Designing a minibinder against a bacterial HTH cro/C1-type protein

The target was a bacterial protein containing a cro/C1-type helix-turn-helix domain, a fold commonly associated with DNA binding.

Target sequence: MIRIPTHRTPTHPGEMLLEEFLKPMGISQRELANAIKVPYQRINEIINGKRGITPSTALRLAKAFGVSSDFWMNVQLRWDLYFAKKAETAALDAIQPLPQAHMATNPMEAQH

The site combined an N-terminal loop, M1 to T11, with a largely helical surface including M16, E20, F21, M25, F65, V67, F71, N74 and R78. The binder was a 72-residue minibinder.

Starting binder sequence: MSPFYFKIFKNFLKKQLKKIKNLIKKLKRYIKKGKNKKKIEKLLKKILSEEEKLYEYIDASPEAKKILKLLQ

Predicted complex (target, then binder):
């Protein structure tokens, strides 16, 4: 389960990559780009927060670092959900739950 | 799990858990000393923020959950 923070901005996947992987391992952005066979600019844009991590990049990072592609996709998912929620708060607040979803959880109530 | 991945996650988790523990200890002191409500709320919000940072790792990786159990 991915928890969306309410008391901080979540860590961008690029910040995670730079601070928790590249810096501790002494790997440059260019070395990483070469190792996972992507353009240097893609790595630079991810690290600078200008590009998200796609499934293709997540798979390549998983191979390189020995973490699951799920790790990278979950970090990206949290980021995307946080900012989508922030940008759309009023629109989302205007949506009412569908009665059909609640009737499915209370079938005895619907029959009486 | 790679040895480098394990070491990186273990170090982060240890550092973050220690930071949270120290902040909770500070909060307990503030409450005992009767610090004003605004200072207590600010400290509580900081603790919640640091817990949410810890959750980013735990939620993203089943391996982080295993490391957390080893540290406890």
């Amino acid at each position: 389960m991915i928890r969306i923070p309410t008391h901080r901005t979540p860590t961008h996947p690029g910040e995670m990559l730079l601070e928790e992987f590249l810096k501790p391992m002494g790997i440059s952005q260019r070395e990483l780009a070469n190792a996972i066979k992507v353009p240097y600019q893609r790595i630079n844009e991810i690290i600078n927060g200008k590009r998200g991590i796609t499934p293709s990049t997540a798979l390549r990072l998983a191979k390189a670092f020995g973490v699951s592609s799920d790790f990278w996709m979950n970090v990206q998912l949290r980021w995307d959900l946080y900012f989508a929620k922030k940008a759309e708060t009023a629109a989302l607040d205007a949506i009412q739950p569908l009665p059909q979803a609640h009737m499915a959880t209370n079938p005895m109530e619907a029959q009486h | 799990m790679s040895p480098f991945y394990f070491k990186i996650f273990k170090n982060f988790l240890k550092k973050q858990l220690k930071k949270i523990k120290n902040l909770i200890k500070k909060l307990k002191r503030y409450i005992k000393k009767g610090k004003n409500k605004k200072k207590i709320e600010k400290l509580l919000k900081k603790i919640l923020s640091e817990e949410e940072k810890l959750y980013e790792y735990i939620d993203a990786s089943p391996e982080a959950k295993k490391i957390l159990k080893l540290l406890q």

The binder's first helix lay against the target's E20 to M25 and V67, while its second followed the N-terminal loop and reached F71, N74 and R78. All structures and binding outcomes here were computer predictions, not measurements. Each design was made from, and compared with, the best one so far, called the parent sequence.

The first design carried E56->Y, in the binder's second helix. The glutamate had formed a salt bridge with target R8, hydrogen-bonded to T11 and R78, and packed against P10. With this mutation, the predicted complex was weaker, and the parent sequence stayed. The variant could not be placed reliably, but a bulky, neutral ring probably suited this polar, arginine-flanked spot poorly.

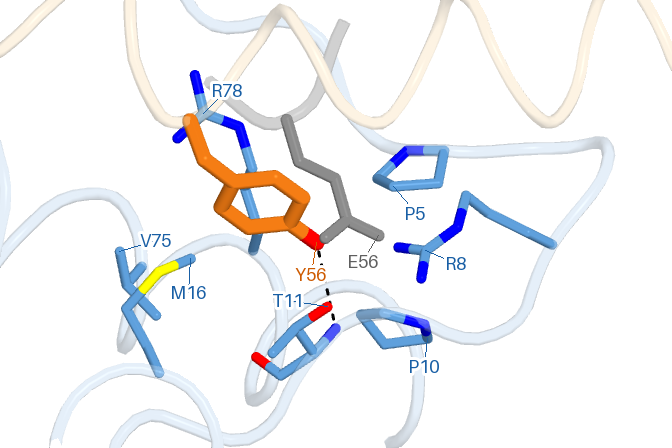
E56->Y near target R8, P10, T11 and R78, with the old side chain in gray, the new one in orange and target residues in blue. In every panel, a dashed line is a polar contact in that particular model; the text follows the consensus of the predictions, so the two can differ.

K53->H changed a second-helix lysine that lay against target R8, putting like charges close together. The variant looked like a better binder in the prediction and became the parent sequence. Histidine kept the R8 contact and added a hydrogen bond to target T11. Being mostly uncharged, it probably also relieved the repulsion.

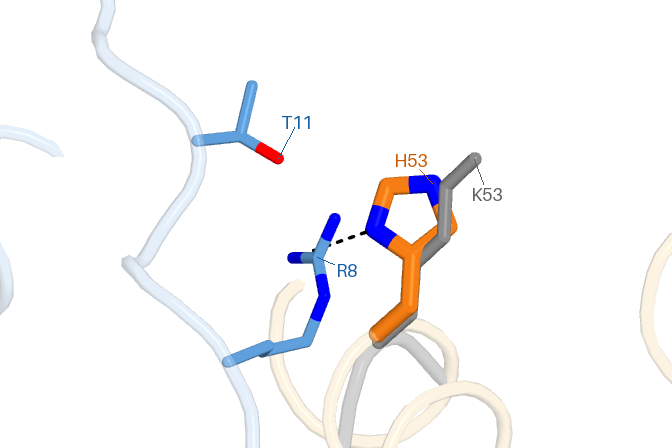
K53->H beside target R8 and T11.

E56->Q returned to the glutamate that bridged to target R8 and bonded to T11. Incorporating it reduced predicted affinity, so it was dropped. Glutamine still bonded to T11 and touched R78, but the salt bridge and the P10 contact disappeared. Since the two side chains are similar in shape, the negative charge itself seemed to matter.

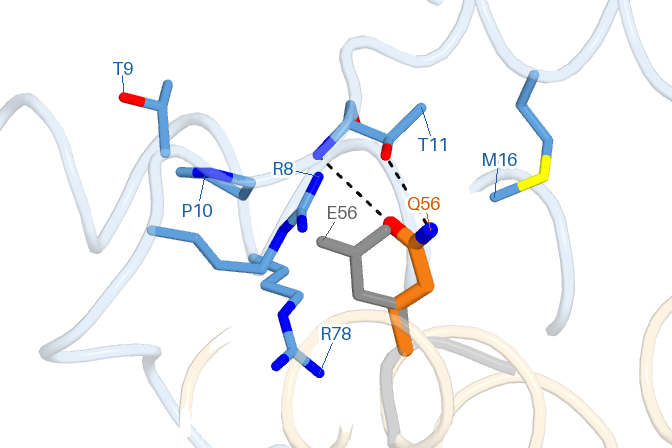
E56->Q near target R8, P10, T11 and R78.

E52->R altered a second-helix glutamate nestled against target P5 to R8, where it hydrogen-bonded to the backbone of T6, H7 and R8 and to the side chains of T6 and H7. The modelled complex was far weaker, and the mutation was discarded. No dependable binding mode emerged. A carboxylate can accept bonds from a run of backbone NH groups, whereas arginine is a donor and would also bring positive charge toward target R8.

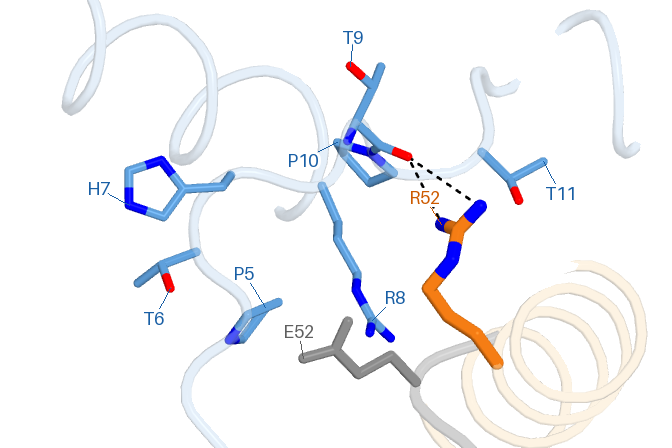
E52->R against the target loop from P5 to T11.

E52->T put a small polar residue in place of the same loop-gripping glutamate. This variant was predicted to be a far worse binder than the parent sequence, which was retained. Its position on the target was again uncertain. Threonine presumably lacked both the reach and the charge to hold the loop.

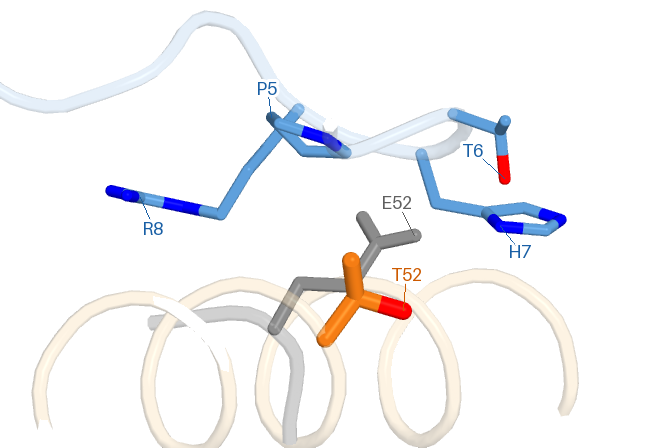
E52->T near target P5 to R8, with the variant laid onto the earlier design's pose.

D59->E lengthened an aspartate, further along the second helix, that touched target M1, I2 and R3, with a salt bridge to R3 and a hydrogen bond to its backbone. The change lowered computed affinity and was not kept. Glutamate preserved the R3 interactions and even bridged to target R78, but it left M1, and binder A60 lost its backbone bond to target N74. The extra length may have disturbed a close fit.

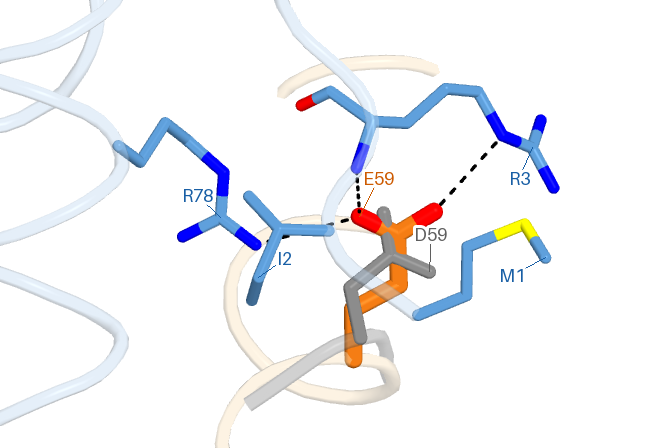
D59->E among target M1, I2, R3 and R78.

Y5->L, in the binder's first helix, replaced a tyrosine resting on target V67. The predicted complex was essentially no different, so the parent sequence stayed. Leucine also rested on V67, suggesting that this hydrophobic contact needed neither the ring nor the hydroxyl.

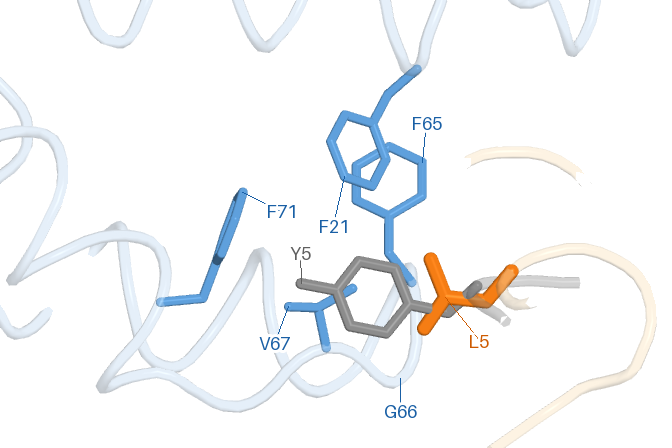
Y5->L near target F21, F65, V67 and F71.

A60->E enlarged a second-helix alanine that sat against target F71 and bonded through its backbone to N74. The variant looked like a worse binder in the model and was set aside. Glutamate bonded to N74 and bridged to target R78, but binder D59 lost touch with target M1 and I2, and binder E56 with target P10. The larger side chain probably gained its contacts at its neighbours' expense.

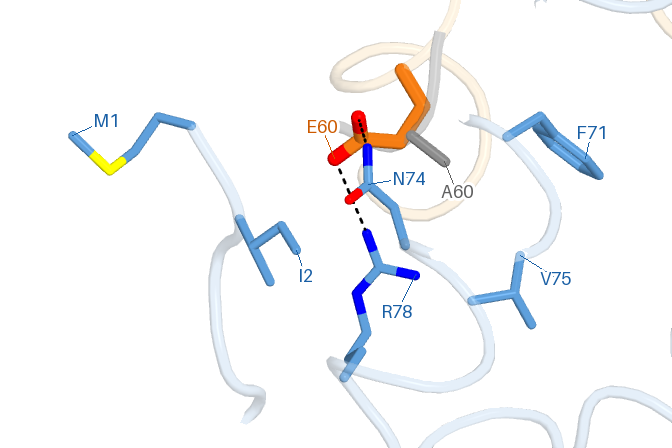
A60->E near target I2, F71, N74 and R78.

Y5->V placed a smaller, branched residue where tyrosine met target V67. It boosted predicted affinity, and this design became the parent sequence. Valine touched both F65 and V67 of the target, and binder S2 gained hydrogen bonds to the backbone of target F65 and G66. A side chain shorter than tyrosine or leucine may have let the binder's N-terminus settle closer.

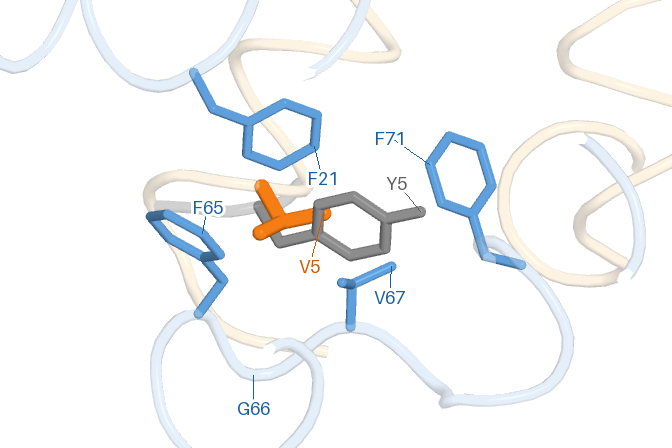
Y5->V near target F65, G66 and V67.

The next design combined S2->W + H53->W + I58->D + D59->W. Binder S2 had bonded to target F65 and G66, H53 had lain against target R8, I58 had grazed target R3, and D59 had gripped it. With these mutations, the computed complex was far weaker, and none was kept. The model found no convincing arrangement. Large tryptophans in place of polar residues could have caused both crowding and lost bonds, but no single mutation could be blamed.

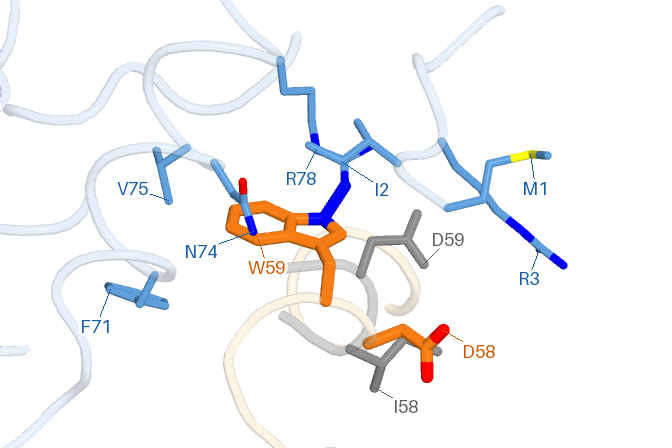
D59->W + I58->D near target M1, I2, R3 and R78.

D59->F on its own replaced the aspartate that held target M1 to R3. The variant was predicted to bind far worse than the parent sequence and was rejected. Phenylalanine touched only R3 and could supply neither the salt bridge nor the backbone hydrogen bond, which likely explained the loss.

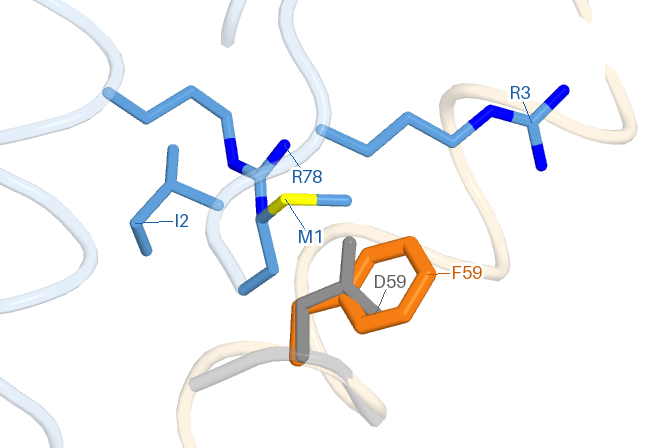
D59->F near target M1, I2, R3 and R78.

D59->P exchanged the same R3-binding aspartate for proline. This sharply reduced expected affinity, and the aspartate stayed. Proline made no lasting contact with the target. Besides lacking a carboxylate, it may have distorted the helix, as binder E56 also lost its backbone bond to target R78.

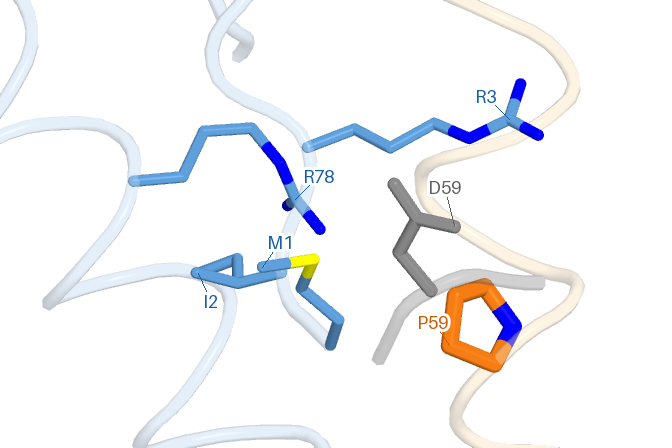
D59->P near target M1, I2, R3 and R78.

M1->Q + L48->K + Y57->I + A60->S spanned the binder's N-terminus and second helix. Binder M1 had brushed target G66, L48 had touched target H7, Y57 had covered target M16 and F71, and A60 had met target F71 and N74. The predicted complex was about as tight as before, and the parent sequence was unchanged. Glutamine made no regular contact, while lysine and isoleucine kept their predecessors' partners. Serine stayed against F71 but bonded to target R78 instead of N74. These positions seemed tolerant, although gains and losses could have cancelled.

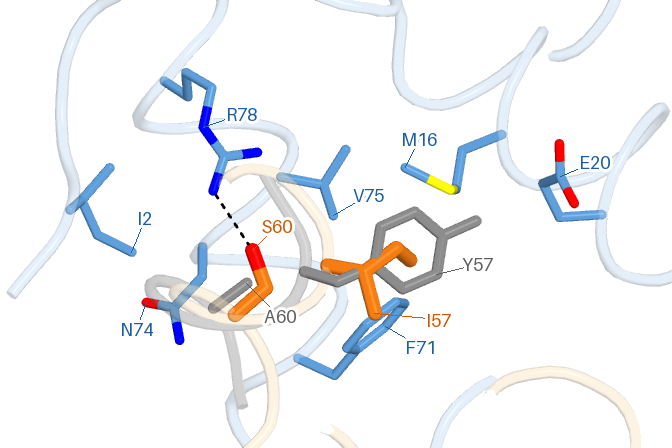
A60->S + Y57->I near target M16, F71, N74 and R78.

F4->I + K15->R + S49->A + Y57->V changed both helices. Binder F4 had lain on target M25, K15 had no persistent partner, S49 had bonded to the backbone of target H7, and Y57 had touched target M16 and F71. The variant looked like a better binder in the prediction, and all four mutations entered the parent sequence. Isoleucine kept M25, arginine formed a salt bridge with target E20, alanine fitted against target H7 and R8, and valine kept M16. The new charge pair and closer packing were plausible causes, but their effects were not separated.

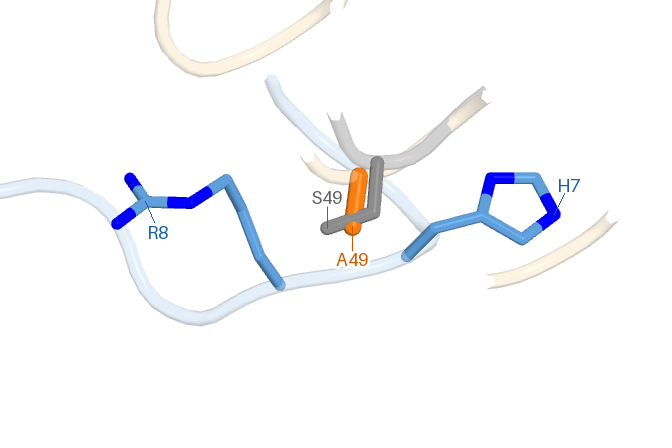
S49->A beside target H7 and R8.

E52->D + Y55->E + E56->D + A60->E altered the second helix. Binder E52 had held target P5 to R8, Y55 had lain against target R3, E56 had engaged target R8, T11 and R78, and A60 had met target F71 and N74. Incorporating the set greatly reduced predicted affinity, and it was abandoned. E55 and D56 bridged to R3, D56 also to R78, and E60 bonded to N74. However, D52 lost the bonds to the R8 backbone and the T6 and H7 side chains, D56 lost the R8 salt bridge, and E60 left F71. Added negative charge apparently could not replace precise placement.

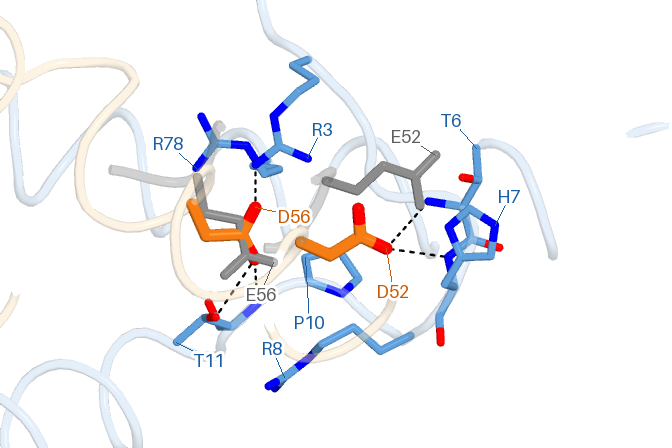
E56->D + E52->D near target R3, T6, H7, R8, T11 and R78.

L48->S + E52->Y + Y55->A + D59->Y also lay along that helix. Binder L48 and E52 had contacted the target loop around H7, Y55 had touched target R3, and D59 now bridged to both R3 and R78. The modelled complex was far weaker, so the parent sequence stayed. Serine bonded to target R8, alanine lost contact, and the tyrosines merely rested on the loop, both touching target I4. Losing the polar bonds of both acids was the likely cause, in line with the single mutations at 52 and 59.

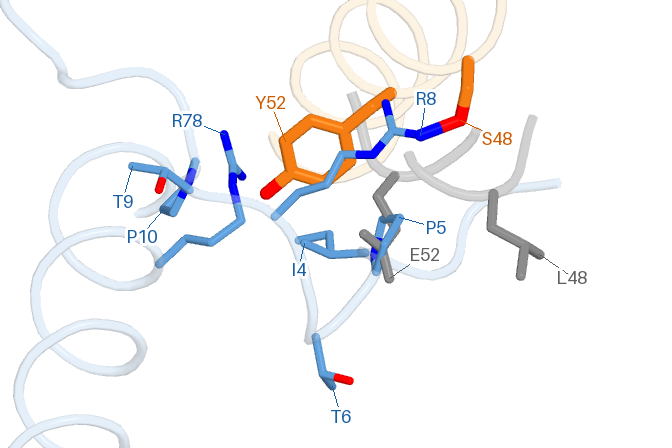
E52->Y + L48->S near target I4, P5, R8 and P10.

R15->E + Y55->F + D59->L + A60->E changed the binder's partners for target E20 (position 15), R3 (55 and 59), and F71 and N74 (60). The variant was computed to be a far worse binder and was not adopted. No trustworthy complex was obtained. Possible reasons included an acid facing E20, the missing carboxylate at 59 and crowding at 60.

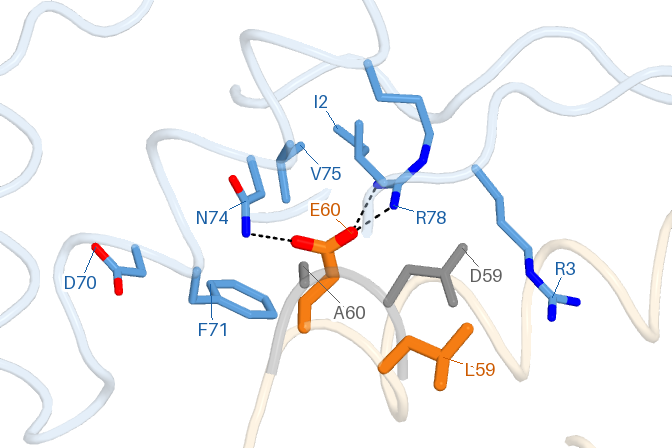
A60->E + D59->L near target R3, F71, N74 and R78.

A60->Q put a long, neutral side chain where alanine met target F71 and N74. It caused a large drop in predicted affinity and was discarded. Glutamine touched both residues and bonded to N74, yet binder D59 lost contact with target I2, as it had with A60->E. The position appeared to have little room for a long side chain, charged or not.

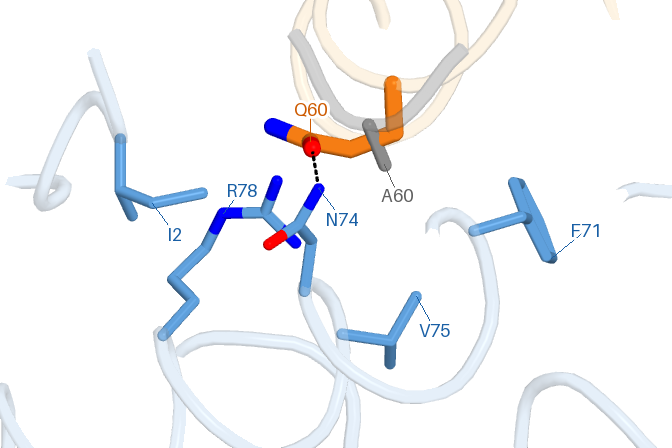
A60->Q near target I2, F71, N74 and R78.

K45->T shortened a second-helix lysine that leaned on target H7. The predicted complex was much the same, and the parent sequence was kept. Threonine hardly reached H7, so this peripheral contact probably contributed little.

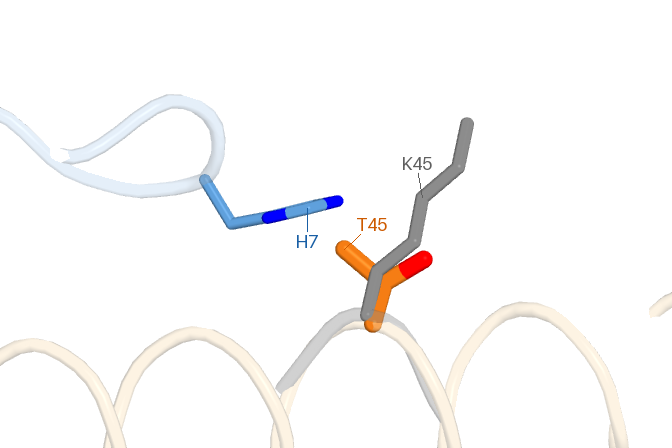
K45->T beside target H7.

The best design overall therefore carried F4->I + Y5->V + K15->R + S49->A + K53->H + Y57->V. It was predicted to bind far better than the starting sequence, with a confidently modelled interface.

Final binder sequence: MSPIVFKIFKNFLKRQLKKIKNLIKKLKRYIKKGKNKKKIEKLLKKILAEEEHLYEVIDASPEAKKILKLLQ

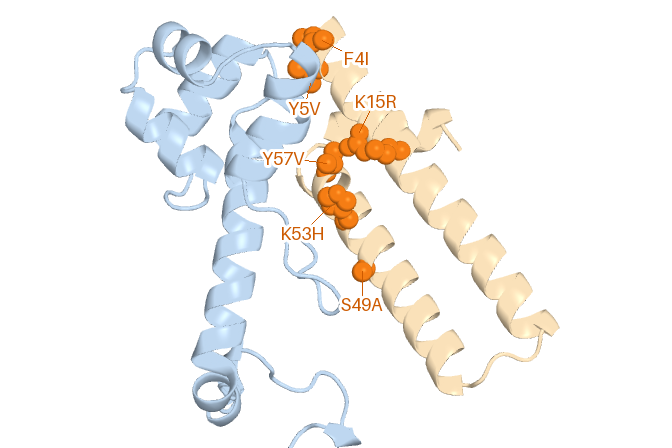
The final complex, with the target in pale blue, the binder in pale orange and side chains that differ from the start as orange spheres.

For this target, the predictions favored three precisely placed acids on the binder's second helix: E52 to hold the target loop from T6 to R8, E56 to engage R8 and T11, and D59 to hold R3. Every replacement tried at these positions weakened predicted binding, even the conservative ones. Nearby, histidine was preferred to lysine at binder position 53, facing target R8, and position 60 suited a small residue against target F71.

On the first helix, the predictions favored a compact valine at 5 against target F65 and V67, with binder I8, F9 and F12 providing further packing that was never varied. Binder I4, R15, A49 and V57, facing target M25, E20, H7 and M16 respectively, were supported only as a group, while position 45 seemed permissive. The changes to avoid were removing or resizing the three acids, placing positive charge beside target R8, and putting long side chains at 60, even when they offered a new hydrogen bond or salt bridge.